The target is a putative acetyltransferase from Moritella viscosa.

Target sequence: MNIDIRKAESSGYASQLTQENMKVYYKARNLTWDPALFTANWHVFENKEVYFNAKRVGVLRLSFGDSNCYIRDVQIEPEYQGLGIGKQCLSYIVEYANMRNDIWIKLRVFAENPASNLYCRFGFKVLTESNGLIEMGLELNATSVHLSVFPSPPAL

Starting minibinder: MKKEKEKETFDVGKYIIEIKQDGDMFMAVLQDKSDDSKLVAVVLDENGKVTRAPPSLKNNEELIKLIEELAKKFLKK

Co-folded model of the target and the binder:
């Protein structure tokens, strides 16, 4: 199973995929999809596209705070769900956040969205829940340096 | 020779607010200083009024007024 993560050059694919995947949750909550808000928020996030065997199959959107990586969106096309692609996306995010020396990866997910089960199995813990929206977090191991396991600079 | 700004950042109370023109989109980007997960954009019209906002912000009239004041200040340049 191999995925390739590439920078997204525009928002159109992500907007349409996210709208289609999330419409059932929006309808259940009487929420209206707003493409202009999606486009505005696109400009503030890091946006990636997910490829599986050279085919674009998904989108991954992140933002970053002080030592925090926020998963804003992970969307996989329905016919490619259940193949472990979501787990590989999470592994990519962990590696990326570790390279940045982030302490946490955090996200919000509707409680009825089956993706919540994927996050839980991957190791995310529930941090809070309000109005059916679950906030989850994965604590990354410590700082980038473990003095007991790495050679010190010569100045030691 | 007057230089036109494409963005300006304001550090105001609980928020860092960036007013910017990004292509055809006029917007405000809001960061809550106490919670770095609360990063969100709203859409502005040509007069600096908020025309699109997420549901979590629609009822915060004080914050919307602040955004619109900053947007008008940005536009006066």
């Amino acid at each position: 199973m191999n995925i390739d993560i590439r920078k997204a050059e525009s928002s159109g694919y992500a907007s349409q995929l996210t709208q289609e995947n999330m419409k059932v949750y929006y309808k259940a909550r009487n929420l209206t999809w707003d493409p202009a808000l999606f486009t505005a928020n696109w400009h503030v996030f890091e946006n990636k596209e997910v490829y599986f065997n050279a085919k674009r199959v998904g989108v991954l959107r992140l933002s970053f705070g002080d030592s925090n990586c926020y998963i804003r969106d992970v969307q996989i096309e329905p016919e490619y769900q259940g193949l472990g692609i979501g787990k590989q996306c999470l592994s990519y995010i962990v590696e990326y956040a570790n390279m940045r020396n982030d302490i946490w990866i955090k996200l919000r997910v509707f409680a009825e969205n089956p993706a919540s089960n994927l996050y839980c199995r991957f190791g995310f813990k529930v941090l809070t829940e309000s109005n059916g929206l679950i906030e989850m977090g994965l604590e990354l191991n410590a700082t980038s340096v473990h003095l007991s396991v790495f050679p010190s600079p010569p100045a030691l | 020779m007057k230089k036109e700004k494409e963005k300006e950042t304001f550090d105001v109370g609980k928020y860092i607010i960036e007013i910017k023109q990004d292509g055809d989109m006029f917007m405000a980007v809001l960061q809550d200083k106490s919670d770095d997960s609360k990063l969100v954009a709203v859409v502005l019209d040509e007069n600096g009024k908020v025309t699109r906002a997420p549901p979590s912000l629609k009822n915060n009239e004080e914050l919307i007024k602040l955004i619109e004041e900053l947007a008008k200040k940005f536009l006066k340049k």

All structures and binding effects here are computed, and only experiments could confirm them.

R52→S: predicted binding improves over the starting design. The binder's loop arginine forms a salt bridge with target D34 and lies against target A36 and L37, while serine only hydrogen-bonds to D34. Elsewhere, binder M25 gains contact with target H43 and binder P54 with target L37, though binder A41 loses its backbone hydrogen bond to target N41. The smaller residue may let its neighbours settle closer. This design becomes the current lead.

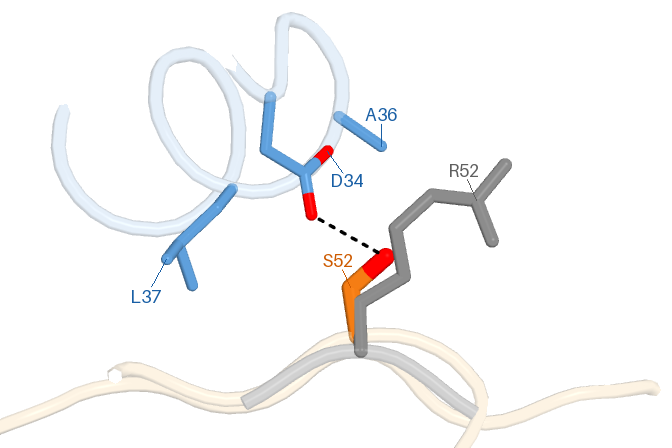
R52→S beside target D34, A36 and L37, with the old side chain gray, the new one orange and target residues blue. Dashes in these pictures mark polar contacts in a single prediction; the description keeps to bonds found in a majority of the models.

D22→T/D36→G/S52→N vs. the current lead: predicted to be much weaker. No reliable bound arrangement emerges. In the lead, binder D22 hydrogen-bonds to target H43, binder S52 to target D34, and binder D36 to target N68, Y70 and the D66 backbone. Glycine cannot replace those side-chain bonds, but the swaps cannot be judged separately.

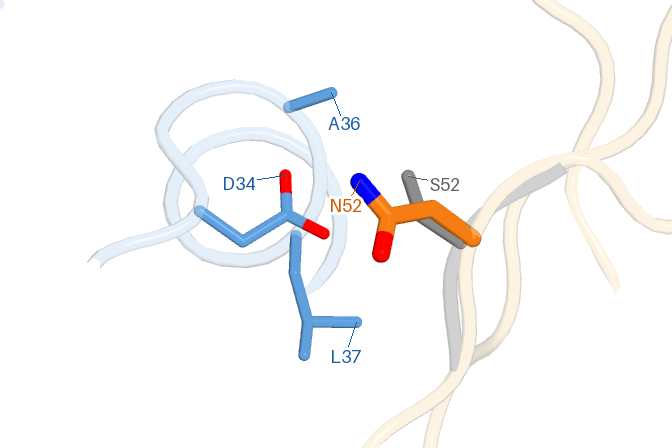
S52→N, overlaid on the earlier design's pose, with target D34, A36 and L37.

V42→R makes predicted binding much weaker. The valine, on the binder's fourth strand, only grazes target L37, yet with arginine the model cannot place the binder reliably. So slight a contact does not explain the loss; a long, charged side chain may disturb the binder's own packing.

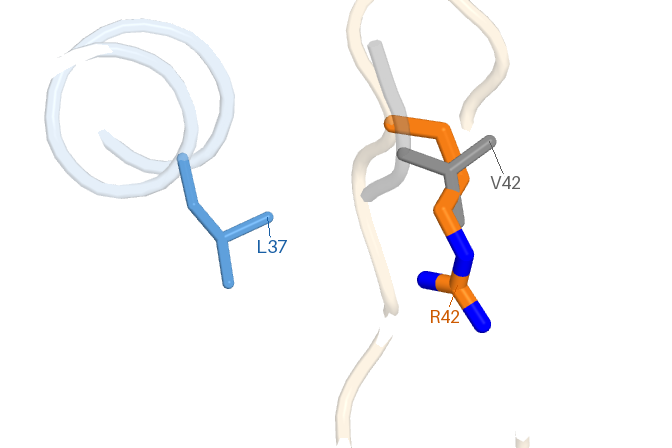
V42→R, superimposed on the earlier design's pose, near target L37.

L39→D: predicted binding deteriorates sharply versus the current lead. The leucine, also on the fourth strand, rests against target V44, and the aspartate design has no dependable docking position. Putting a charge against this hydrophobic spot is probably costly.

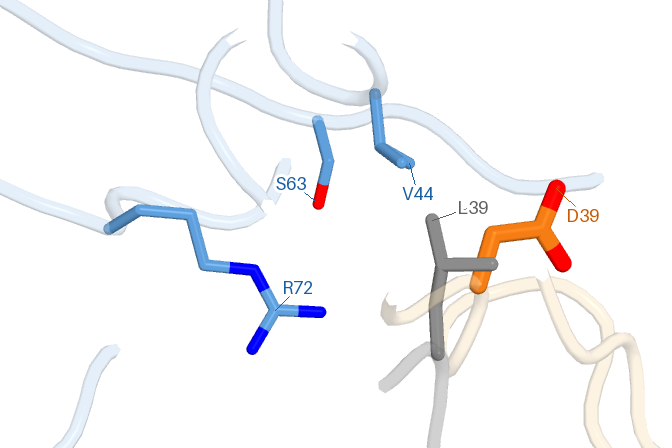
L39→D with target V44, S63 and R72.

S37→D vs. the current lead: weaker in the prediction. Both residues at this binder loop position touch target Y70 and hydrogen-bond through their backbone to target Y70 and R72. Aspartate adds salt bridges to target R72 and R108, but also sits near the negatively charged target E135. That repulsion, or the cost of shedding water, may outweigh the new bridges.

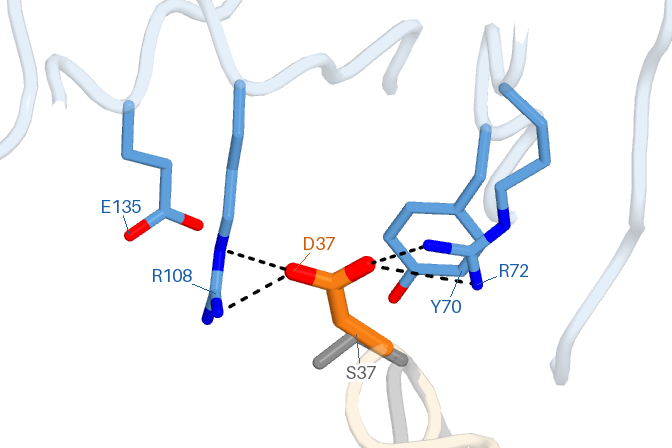
S37→D among target Y70, R72, R108 and E135.

K20→R makes no real difference to predicted binding. On the binder's second strand, lysine just brushes target H43, whereas arginine hydrogen-bonds to its backbone. The added bond brings no clear gain here, and the lead keeps K20.

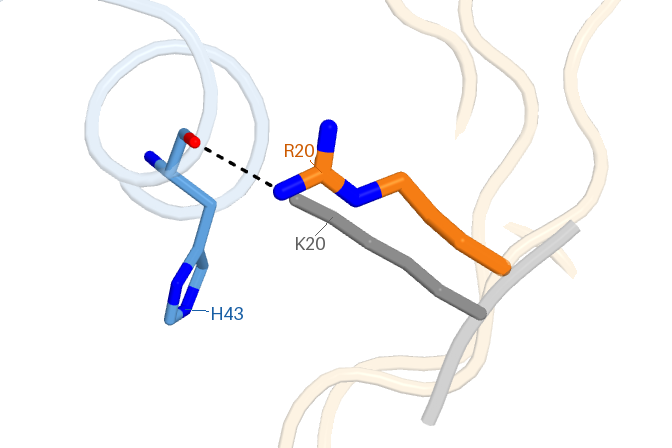
K20→R next to target H43.

M25→A/D36→Y/A53→Y: computed binding falls far below the current lead. Shortening binder M25, on the third strand, keeps contact with target H43 but gives up target T39 and A40. Tyrosine at binder 36 touches target G65 and D66 but loses the aspartate's hydrogen bonds. Binder 53 skims target L37 as before, and binder A41 loses contact with target N41. Lost packing and lost hydrogen bonds could both contribute.

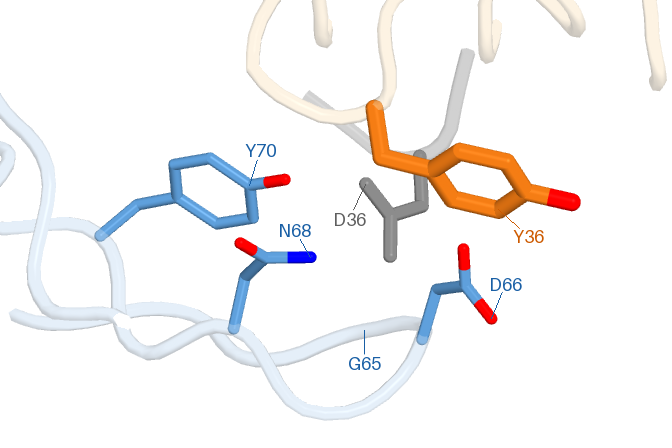
D36→Y with target G65, D66, N68 and Y70.

D22→N/A41→L/V42→P vs. the current lead: much weaker by prediction, with no trustworthy complex. Binder A41 lies against target A40 and N41, where leucine may not fit. Proline at binder 42 removes a backbone NH and could distort the strand, while asparagine removes the binder's charge beside target H43. Any of these might be responsible.

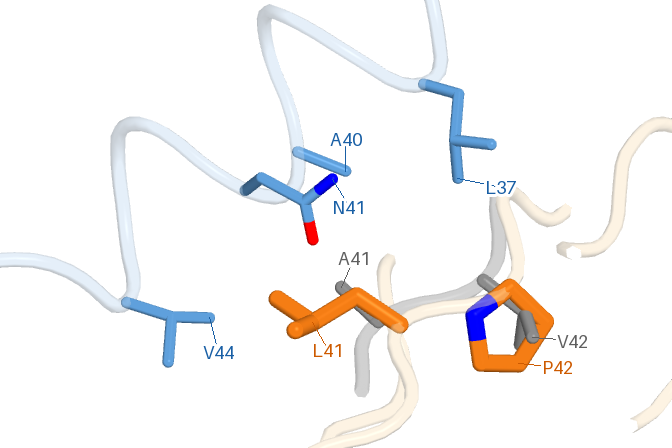
A41→L/V42→P, overlaid on the earlier design's pose, with target L37, A40, N41 and V44.

L39→V leaves predicted binding about the same. Valine keeps the leucine's contact with target V44. Set beside the aspartate result, this suggests that hydrophobic character matters more than exact size at binder 39. The lead retains leucine.

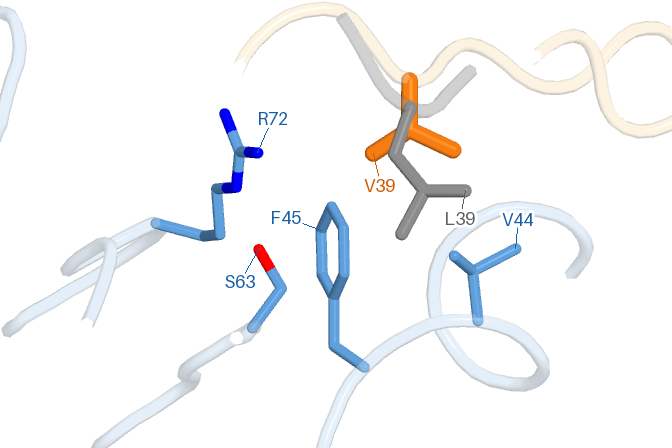
L39→V with target V44, F45, S63 and R72.

M25→V/D36→G/S52→A: modelled binding drops steeply from the current lead, and the binder's placement becomes uncertain. Valine has less reach than the methionine spanning target T39, A40 and H43. Glycine and alanine cannot make the side-chain bonds to the target's D66–Y70 stretch and D34. The share of each swap is unknown.

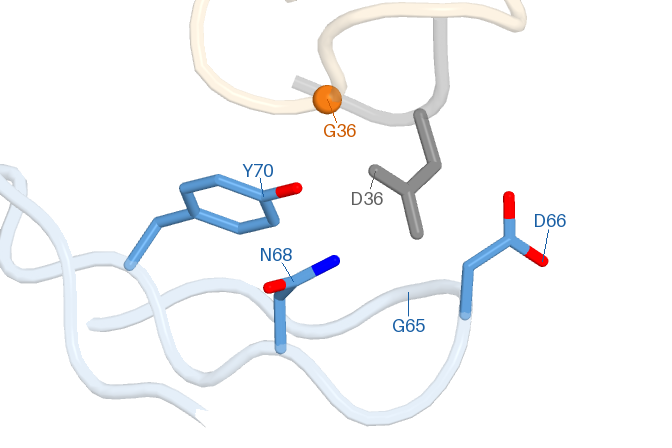
D36→G beside target G65, D66, N68 and Y70.

A53→L vs. the current lead: predicted to be equivalent. At this binder loop position, either side chain makes only glancing contact with target L37, so the extra bulk seems to find little to grip. The swap is not kept.

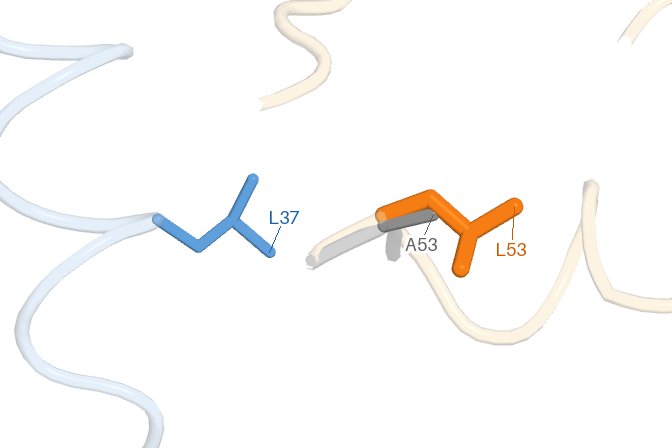
A53→L near target L37.

V43→M makes expected binding much weaker. The valine on the binder's fourth strand sits against target A36. Methionine also reaches target A40, but binder D22 stops packing against target H43. The longer side chain may crowd a close fit against the target helix, so more contact need not help.

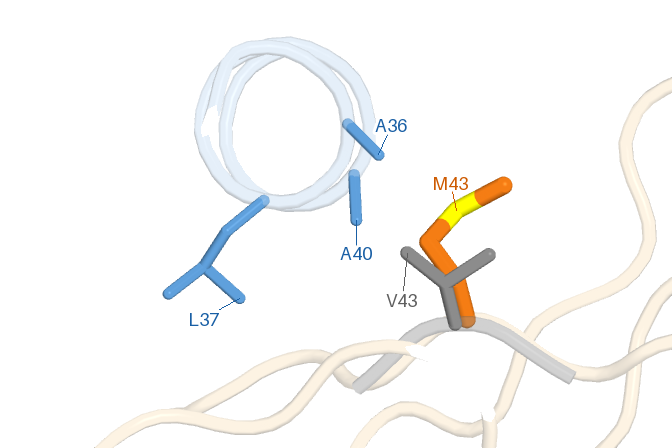
V43→M with target A36, L37 and A40.

D22→S: predicted binding holds steady versus the current lead. Serine still touches target H43 without the aspartate's hydrogen bond, and binder M25 picks up target A36. That bond appears dispensable, though the lead stays unchanged.

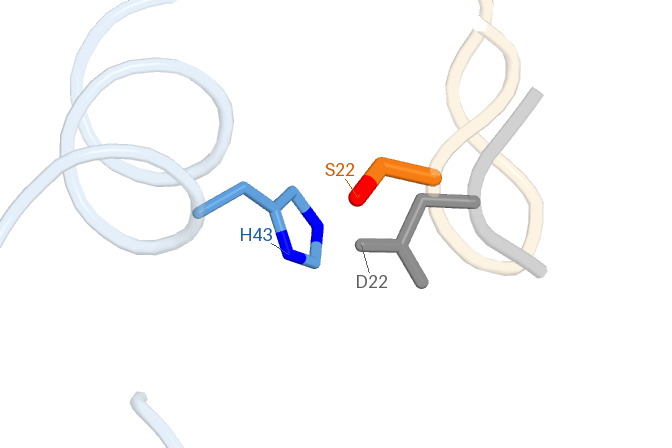
D22→S beside target H43.

K20→Y/M27→Y/S52→K vs. the current lead: computed to be far weaker. Tyrosine at binder 20 leans on target H43, but tyrosine at binder 27, on the third strand, loses H43 and keeps only target A40. Lysine at binder 52 forms a salt bridge with target D34 and touches target A36. Binder M25 also loses target T39 and H43. The bulkier residues may together unseat the methionine-bearing strand from the helix.

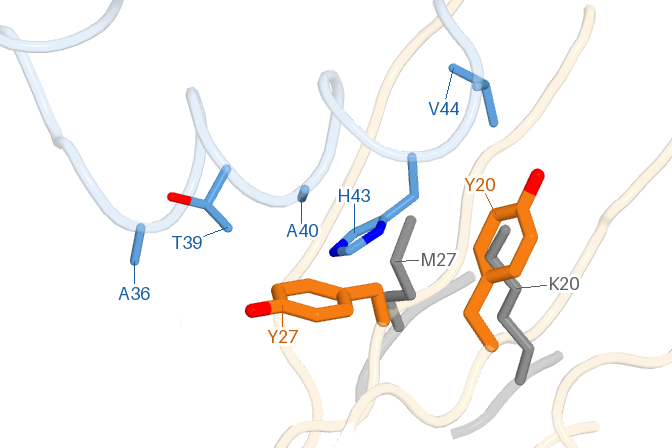
K20→Y/M27→Y with target A36, T39, A40, H43 and V44.

K20→R/D22→Q/K72→E makes predicted binding stronger. Binder R20 hydrogen-bonds to the backbone of target H43, and binder Q22 rests on that histidine without the aspartate's hydrogen bond. Binder M25 trades target H43 for target A36. Position 72, in the binder's helix, has no persistent target contact before or after. K20→R alone changed little, so the gain may come from the other swaps or from the combination. All three carry forward into the new lead.

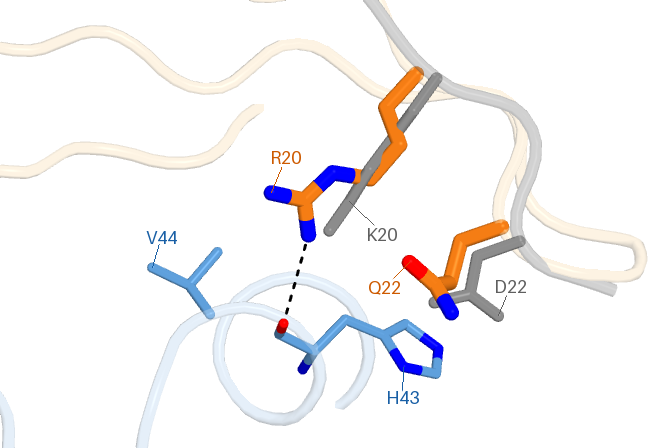
K20→R/D22→Q beside target H43 and V44.

M25→K/V29→R/D36→E: predicted binding worsens greatly versus the current lead, with no convincing bound position. Charges replace binder M25, which covers target A36, T39 and A40, and binder V29, which meets target V44. Glutamate keeps the charge at binder 36 but may be too long for the same hydrogen bonds. Their separate effects are unresolved.

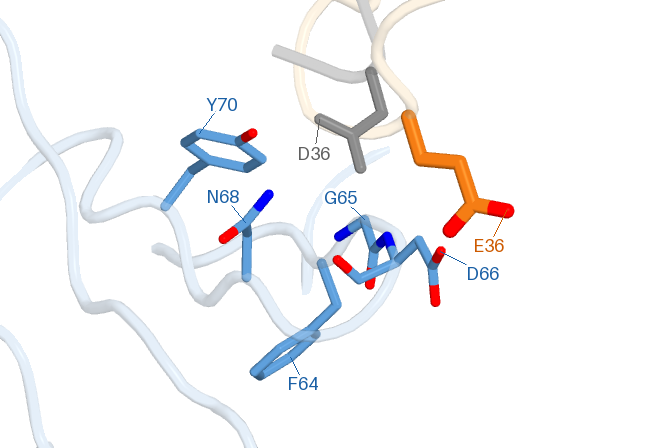
D36→E, superimposed on the earlier design's pose, with target F64, G65, D66, N68 and Y70.

P54→E vs. the current lead: about equal in the prediction. The binder's loop proline packs against target L37, which glutamate hardly reaches, but binder A41 regains its backbone hydrogen bond to target N41. These changes may offset each other, and the lead keeps proline.

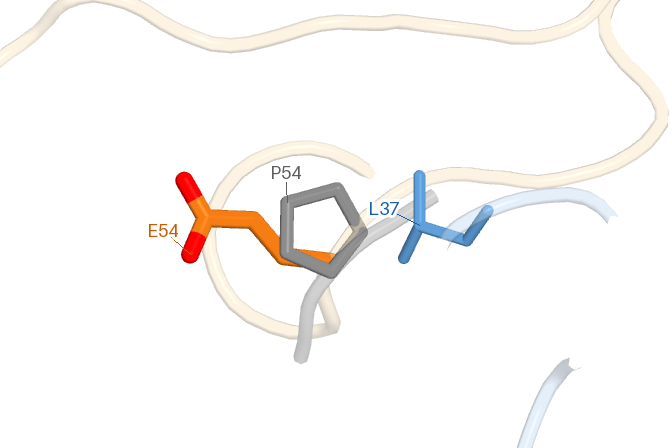
P54→E near target L37.

The best design overall carries K20→R/D22→Q/R52→S/K72→E and is predicted to bind far better than the starting one.

Final sequence: MKKEKEKETFDVGKYIIEIRQQGDMFMAVLQDKSDDSKLVAVVLDENGKVTSAPPSLKNNEELIKLIEELAEKFLKK

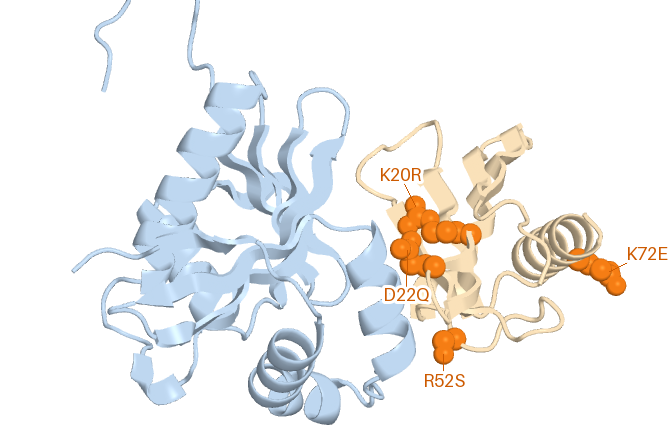
The final complex, with the target pale blue, the binder pale orange and side chains that differ from the start as orange spheres.

The predictions favor a close-fitting, mostly hydrophobic sheet against the target helix spanning A36 to V44. Binder M25, M27, V29, L39, A41 and V43 form this face. Position 39 accepts leucine or valine, and 43 prefers valine to methionine. Aspartate at 39 and arginine at 42 are best avoided. The other residues on this face were changed only in combinations, all of which scored poorly in the model.

Beside the target's G65–R72 stretch, the predictions favor keeping binder D36 for its hydrogen bonds and the small, neutral S37. Every design replacing D36 is predicted to be much weaker, although each also carries other swaps.

Around the rim, the predictions favor serine over arginine at binder 52, facing target D34, and binder R20 and Q22 by target H43, in company with the binder's E72. Binder 53 and 54 show some tolerance. Added salt bridges or bulk are no guarantee of better predicted binding, and preserving the fit against the helix appears to matter more.